The starting design is a nanobody that meets its target, coenzyme PQQ synthesis protein D (PqqD) from Aliiruegeria, mainly through its CDR3 loop. All structures and binding effects here are computed, not measured.

Target: MNATYATTDGVLESKLGDETVLLDMESGQYFGLDPVGSFVWHGLKDGKAPAEIIARLSEEFTDVPDSARADVVTFLRELAEKKLISPNA

Starting design: QVQLQESGGGLVQAGGSLRLSCAVSGSIFIFNTMDWYRQAPGKQRELVASLTRGGSTNYADSVKGRFTITRDNAKNTVYLQMNSLKPEDTAVYYCHAERRVSPGSPIGFLYWGQGTQVTVSS

Numbering runs sequentially along each chain rather than by an antibody scheme. The binder's V101, I107 and F109 rest against the target's helices around F75, while its L110 pairs backbone to backbone with target strand residue G32. Each trial edits the baseline, the best design so far. Edited residues are always the binder's, and their partners the target's.

Trial 1. Is F29S+T33I+L110T predicted to bind less or more avidly than the baseline? F29 and T33, in CDR1, have no stable partners; L110 touches E19, G32, L33 and D34.

Result: Far more avidly, and this becomes the baseline. T110 gives up L33 but keeps the backbone pairing and adds a hydrogen bond to E19. Binder R45 now reaches target L16, and binder I107 trades target V72 for G37. A hydroxyl plausibly suits this acidic edge better than leucine, though the CDR1 edits, still out of contact, may contribute.

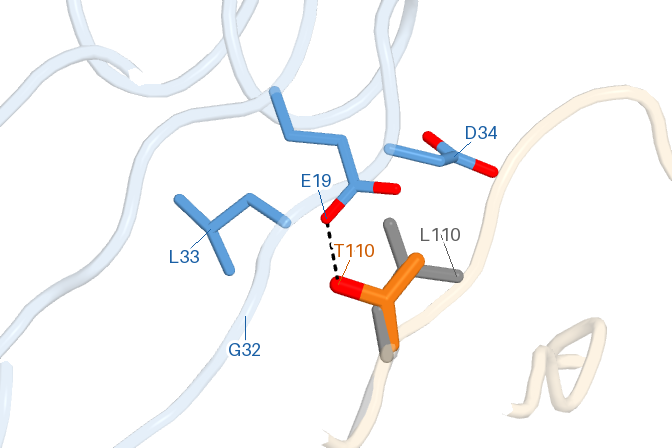
L110T beside target E19, G32, L33 and D34, with the old side chain gray, the new one orange and the target's residues blue. These views use one predicted model apiece and draw its polar contacts as dashes; the discussion ignores those that don't recur across predictions.

Trial 2. Should G104P+P106S+F109M bind better or worse in the model? G104 grazes P65, P106 rests against it, and F109 nestles among L33, F75, E78, L79 and K82.

Result: Much worse, with no reliable placement on the target. Flexible methionine may fill the ring's site poorly, and moving a proline could reshape the loop.

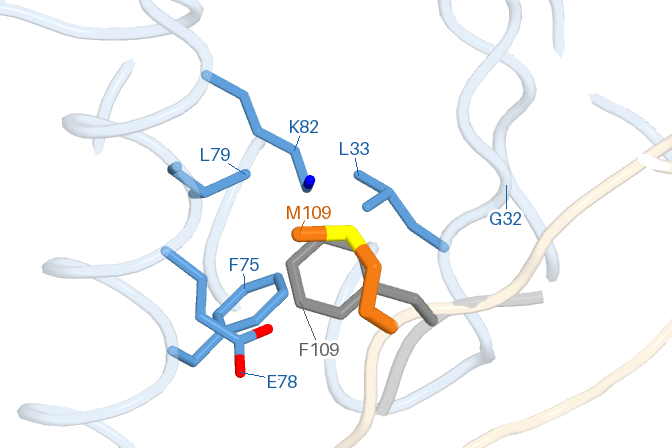
F109M near target L33, F75 and L79.

Trial 3. Would V101P+G104D+I107L be predicted to bind more weakly or more strongly? V101 touches D71, T74 and F75; G104 skims P65; I107 lies against V36, G37, D71 and F75.

Result: Far more weakly, and the binding mode is uncertain. Two β-branched side chains leave the helical surface together, perhaps spoiling a close fit.

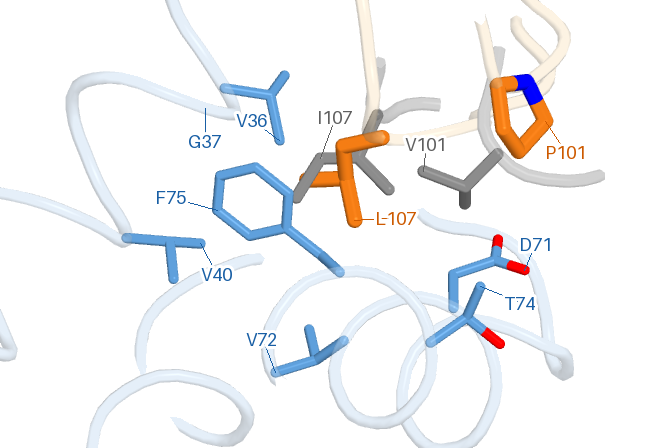
I107L and V101P near target V36, D71 and F75.

Trial 4. R99 forms a salt bridge with E78, G104 brushes P65, and F109 occupies the site by F75. Is R99N+G104N+F109L expected to bind less or more avidly?

Result: Much less avidly, without a dependable pose. Asparagine cannot replace the charge pair, and leucine lacks the broad ring; either could matter.

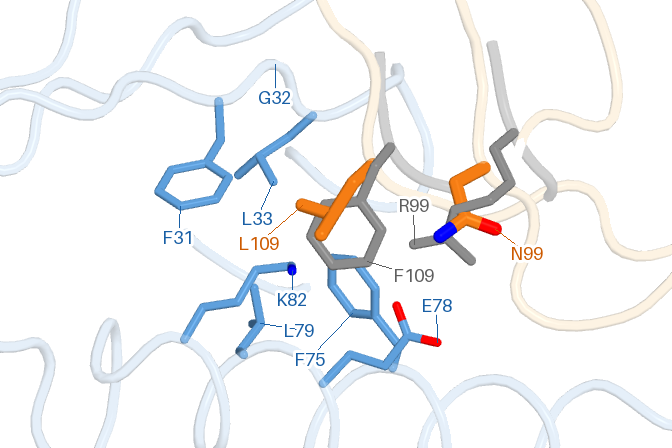
F109L and R99N near target F75, E78 and K82.

Trial 5. Does G108D+F109S+T110I improve or worsen predicted binding? G108 hydrogen-bonds to D34 through its backbone, F109 meets L33 and F75, and T110 bonds to E19 and G32.

Result: It worsens sharply, and the pose is unresolved. Likely liabilities include an acid beside target D34, a lost ring and a missing hydroxyl at 110.

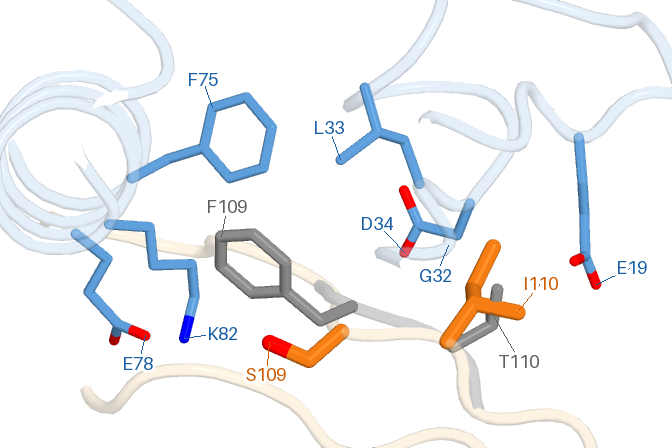
F109S and T110I laid onto the baseline pose, near target E19, L33 and F75.

Trial 6. H96 hydrogen-bonds to E19 and S105 to D71, while F109 sits against F75 and L79. Would H96D+S105G+F109M be weaker or stronger in the model?

Result: Far weaker, with no trustworthy placement. Aspartate may repel target E19, and glycine has no hydroxyl for D71. Methionine recurs, but again not alone.

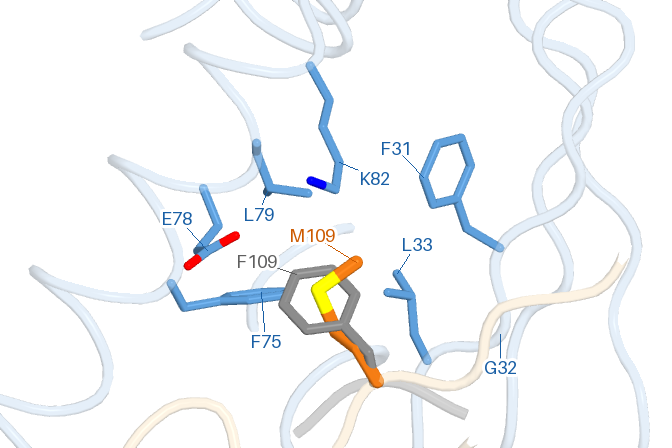
F109M near target L33, F75 and K82.

Trial 7. Is V101Y+G108E+T110S predicted to bind less or more avidly? V101 touches the F75 helix, G108 bonds to D34, and T110 to E19 and G32.

Result: Far less avidly, and the complex is poorly defined. Serine retains a hydroxyl, so suspicion falls more on tyrosine's bulk and on glutamate beside target D34.

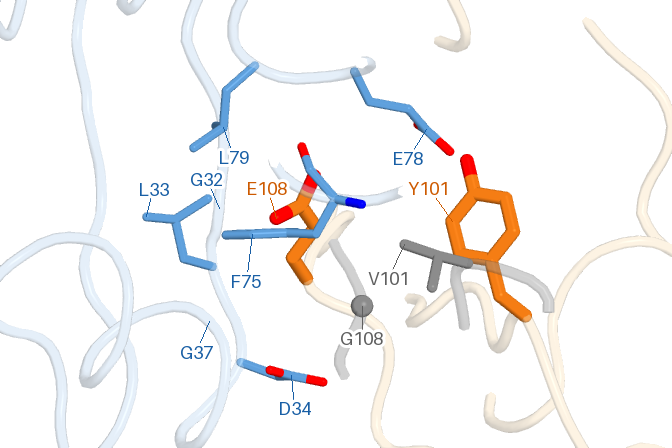
V101Y and G108E laid onto the baseline pose, near target D34 and F75.

Trial 8. H96 bonds to E19, S102 just reaches D71, and I107 lies against V36 and G37. Should H96K+S102N+I107F bind better or worse in the model?

Result: Much worse, with no settled pose. Lysine could complement target E19 in charge, but shape may matter more, and phenylalanine may crowd the isoleucine's site.

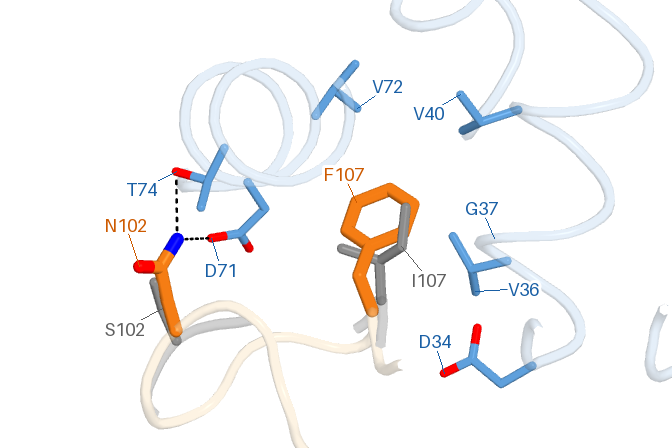
I107F and S102N near target V36, V40 and D71.

Trial 9. Would S102Y+G108S+F109V be computed as weaker or stronger? S102 grazes D71, G108 bonds to D34, and F109 spans the site from L33 to K82.

Result: Far weaker, and its placement is doubtful. Valine probably leaves much of the site empty, while serine may constrain the backbone at 108.

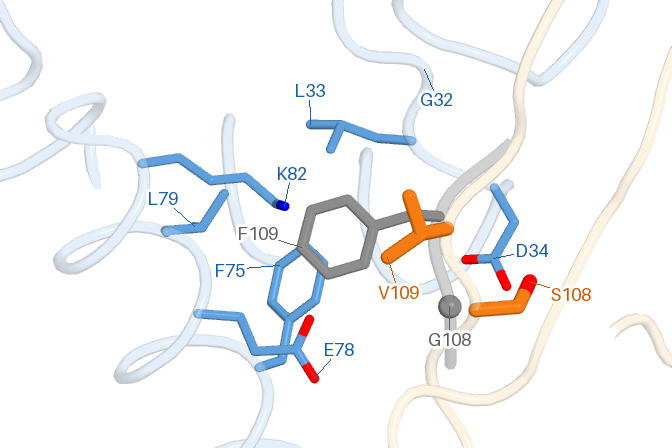
F109V and G108S laid onto the baseline pose, near target L33, D34 and F75.

Trial 10. E98 sits near the like-charged D34; R100 and P103 have no lasting partners. Is E98R+R100G+P103D expected to bind less or more avidly?

Result: More avidly, and these edits carry forward. R98 forms a salt bridge with D34, while G100 and D103 stay out of contact. Binder S102 gains a hydrogen bond to target D71, and binder S105 keeps its own but fits less snugly. Turning repulsion into attraction is the likeliest explanation, though it is not isolated.

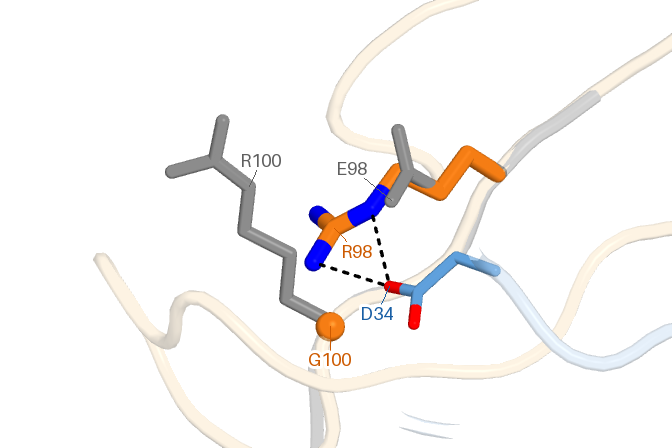
E98R and R100G, with target D34.

Trial 11. Does S105G+G108R+T110D improve or worsen predicted binding? S105 bonds to D71, G108 to D34, and T110 to E19 and G32.

Result: It worsens greatly, leaving no credible pose. Arginine may not fit at 108 despite its complementary charge, and D110 would face the target's acidic E19 and D34.

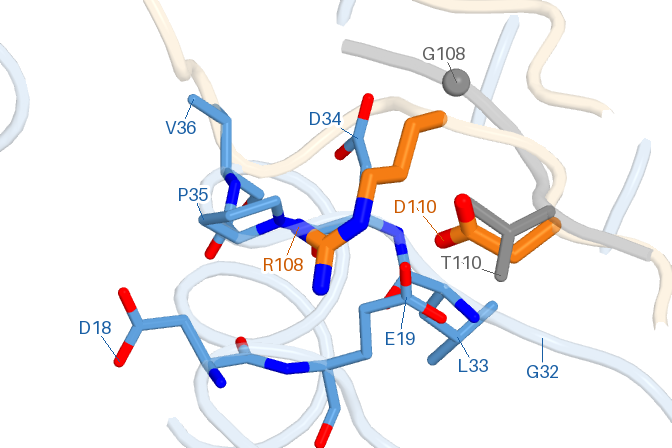
G108R and T110D laid onto the baseline pose, near target E19 and D34.

Trial 12. R99 pairs with E78, G108 bonds to D34, and T110 to E19 and G32. Would R99N+G108Y+T110Q be weaker or stronger in the model?

Result: Much weaker, with the binding mode unclear. A charge pair is removed, and larger side chains may disrupt the close backbone approach.

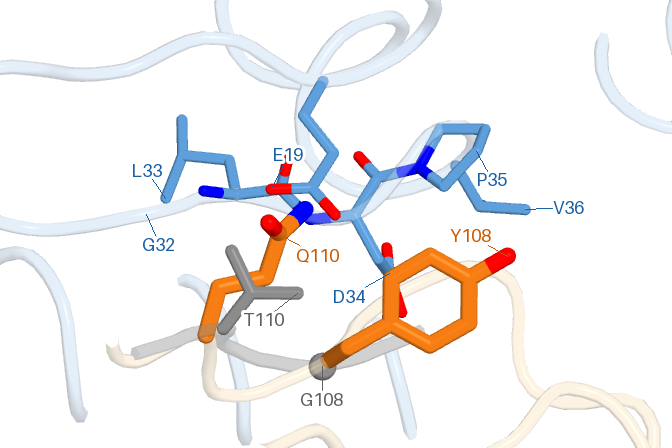
T110Q and G108Y laid onto the baseline pose, near target E19, G32 and D34.

Trial 13. Is R99Y+F109N+T110Y predicted to bind less or more avidly? R99 bridges to E78, F109 lies against F75, and T110 bonds to E19 and G32.

Result: Far less avidly, and no placement is convincing. Polar asparagine seems ill suited to the target's L33, F75 and L79, and position 99 loses its charge.

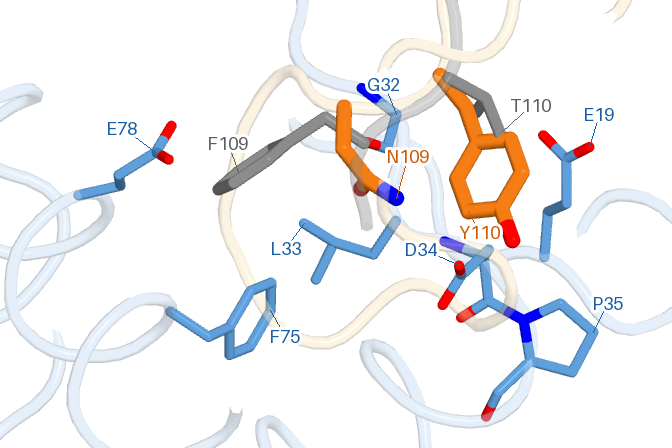
F109N and T110Y laid onto the baseline pose, near target E19, L33 and F75.

Trial 14. R99 pairs with E78, P106 rests on P65, and T110 bonds to E19 and G32. Should R99K+P106Y+T110G bind better or worse in the model?

Result: Much worse, without a reliable pose. Lysine preserves the charge, but losing proline and adding glycine may loosen the loop.

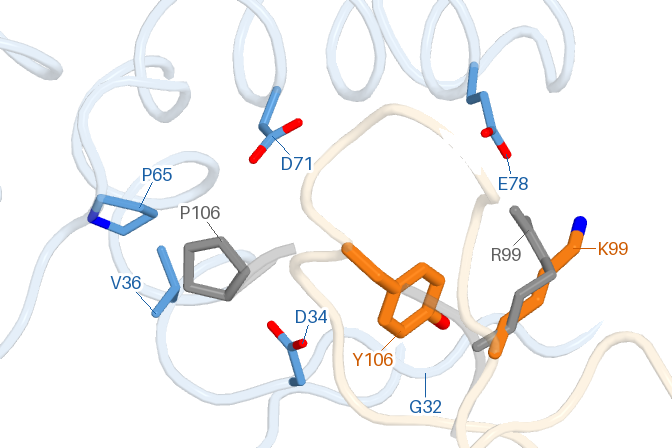
P106Y and R99K laid onto the baseline pose, near target P65 and E78.

Trial 15. Would S102R+G108A+T110L be predicted as weaker or stronger? S102 hydrogen-bonds to D71, G108 to D34, and T110 to E19 and G32.

Result: Weaker. R102 gains a salt bridge with D71 and a hydrogen bond to S67, and A108 keeps its backbone bonds. L110 regains L33 but loses the hydrogen bond to E19. That loss fits trial 1, although the other edits could share responsibility.

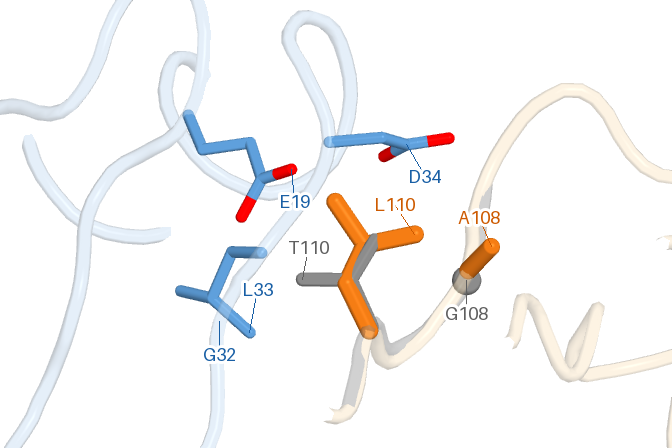
T110L and G108A near target E19, G32, L33 and D34.

Trial 16. S102 bonds to D71, F109 touches L33, F75, E78, L79 and K82, and T110 bonds to E19 and G32. Is S102R+F109I+T110Y expected to bind less or more avidly?

Result: Far less avidly. R102 again engages D71 and S67, and binder Y111 reaches target F31 and K82. However, I109 loses L33 and L79, and Y110 keeps the backbone pairing without hydrogen-bonding to E19. The new contacts apparently cannot offset these losses.

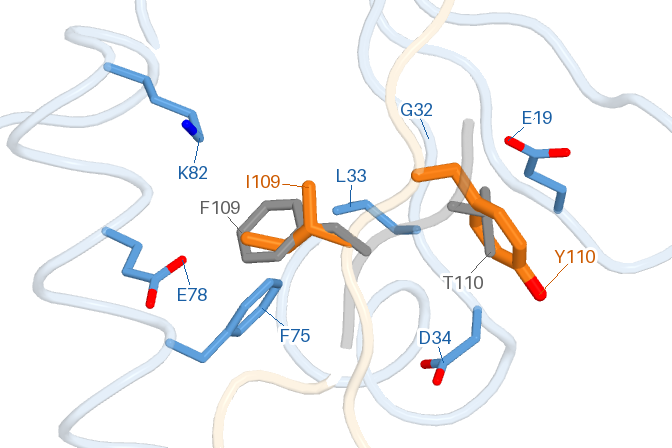
T110Y and F109I near target E19, L33 and F75.

Trial 17. Does R98S+P106L+G108T improve or worsen predicted binding? R98 forms a salt bridge with D34, P106 rests against P65, and G108 bonds to D34.

Result: It worsens sharply, and the pose is indeterminate. Serine gives up the salt bridge, while replacing proline and glycine may alter the loop's shape.

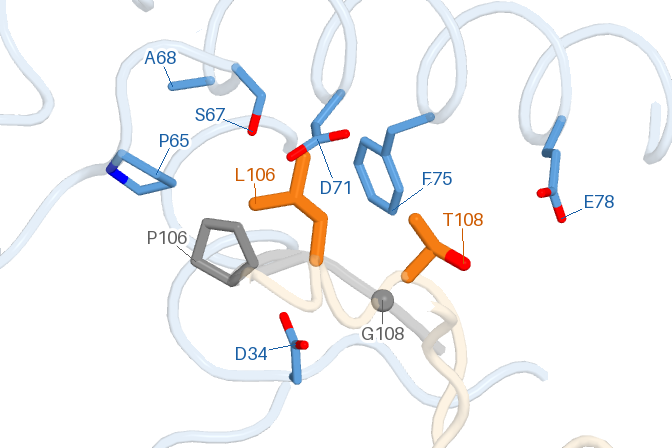
P106L and G108T laid onto the baseline pose, near target D34, P65 and D71.

The best design overall comes from trial 10 and carries F29S+T33I+E98R+R100G+P103D+L110T. Its interface is confidently modelled, and it is predicted to bind far better than the start.

Final design: QVQLQESGGGLVQAGGSLRLSCAVSGSISIFNIMDWYRQAPGKQRELVASLTRGGSTNYADSVKGRFTITRDNAKNTVYLQMNSLKPEDTAVYYCHARRGVSDGSPIGFTYWGQGTQVTVSS

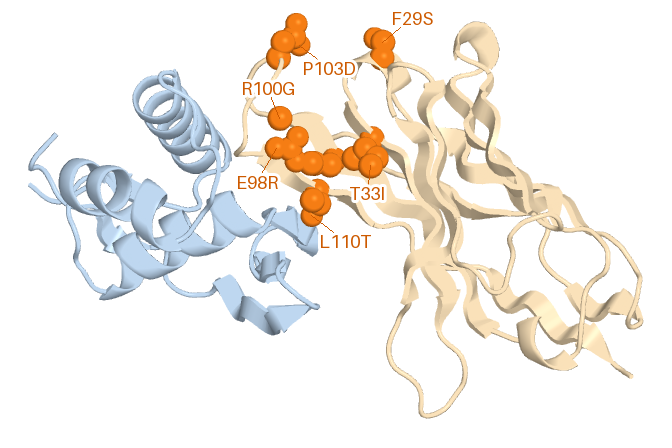
The final complex, with the target pale blue, the binder pale orange and side chains that differ from the start as orange spheres.

The predictions favor a CDR3 that covers the hydrophobic patch around target F75 with valine at 101, isoleucine at 107 and phenylalanine at 109, while proline at 106 meets target P65. Glycine at 108 and threonine at 110 hold the backbone against target D34 and G32. The surrounding acids call for positive charges or hydrogen-bond donors: binder R98 for D34, R99 for E78, S102 and S105 for D71, and H96, T110 and W112 for E19.

The predictions argue against placing acids beside target E19 or D34, replacing binder F109, adding a side chain at 108, or giving up the threonine at 110. Because every trial combines edits, these preferences are inferences from recurring patterns.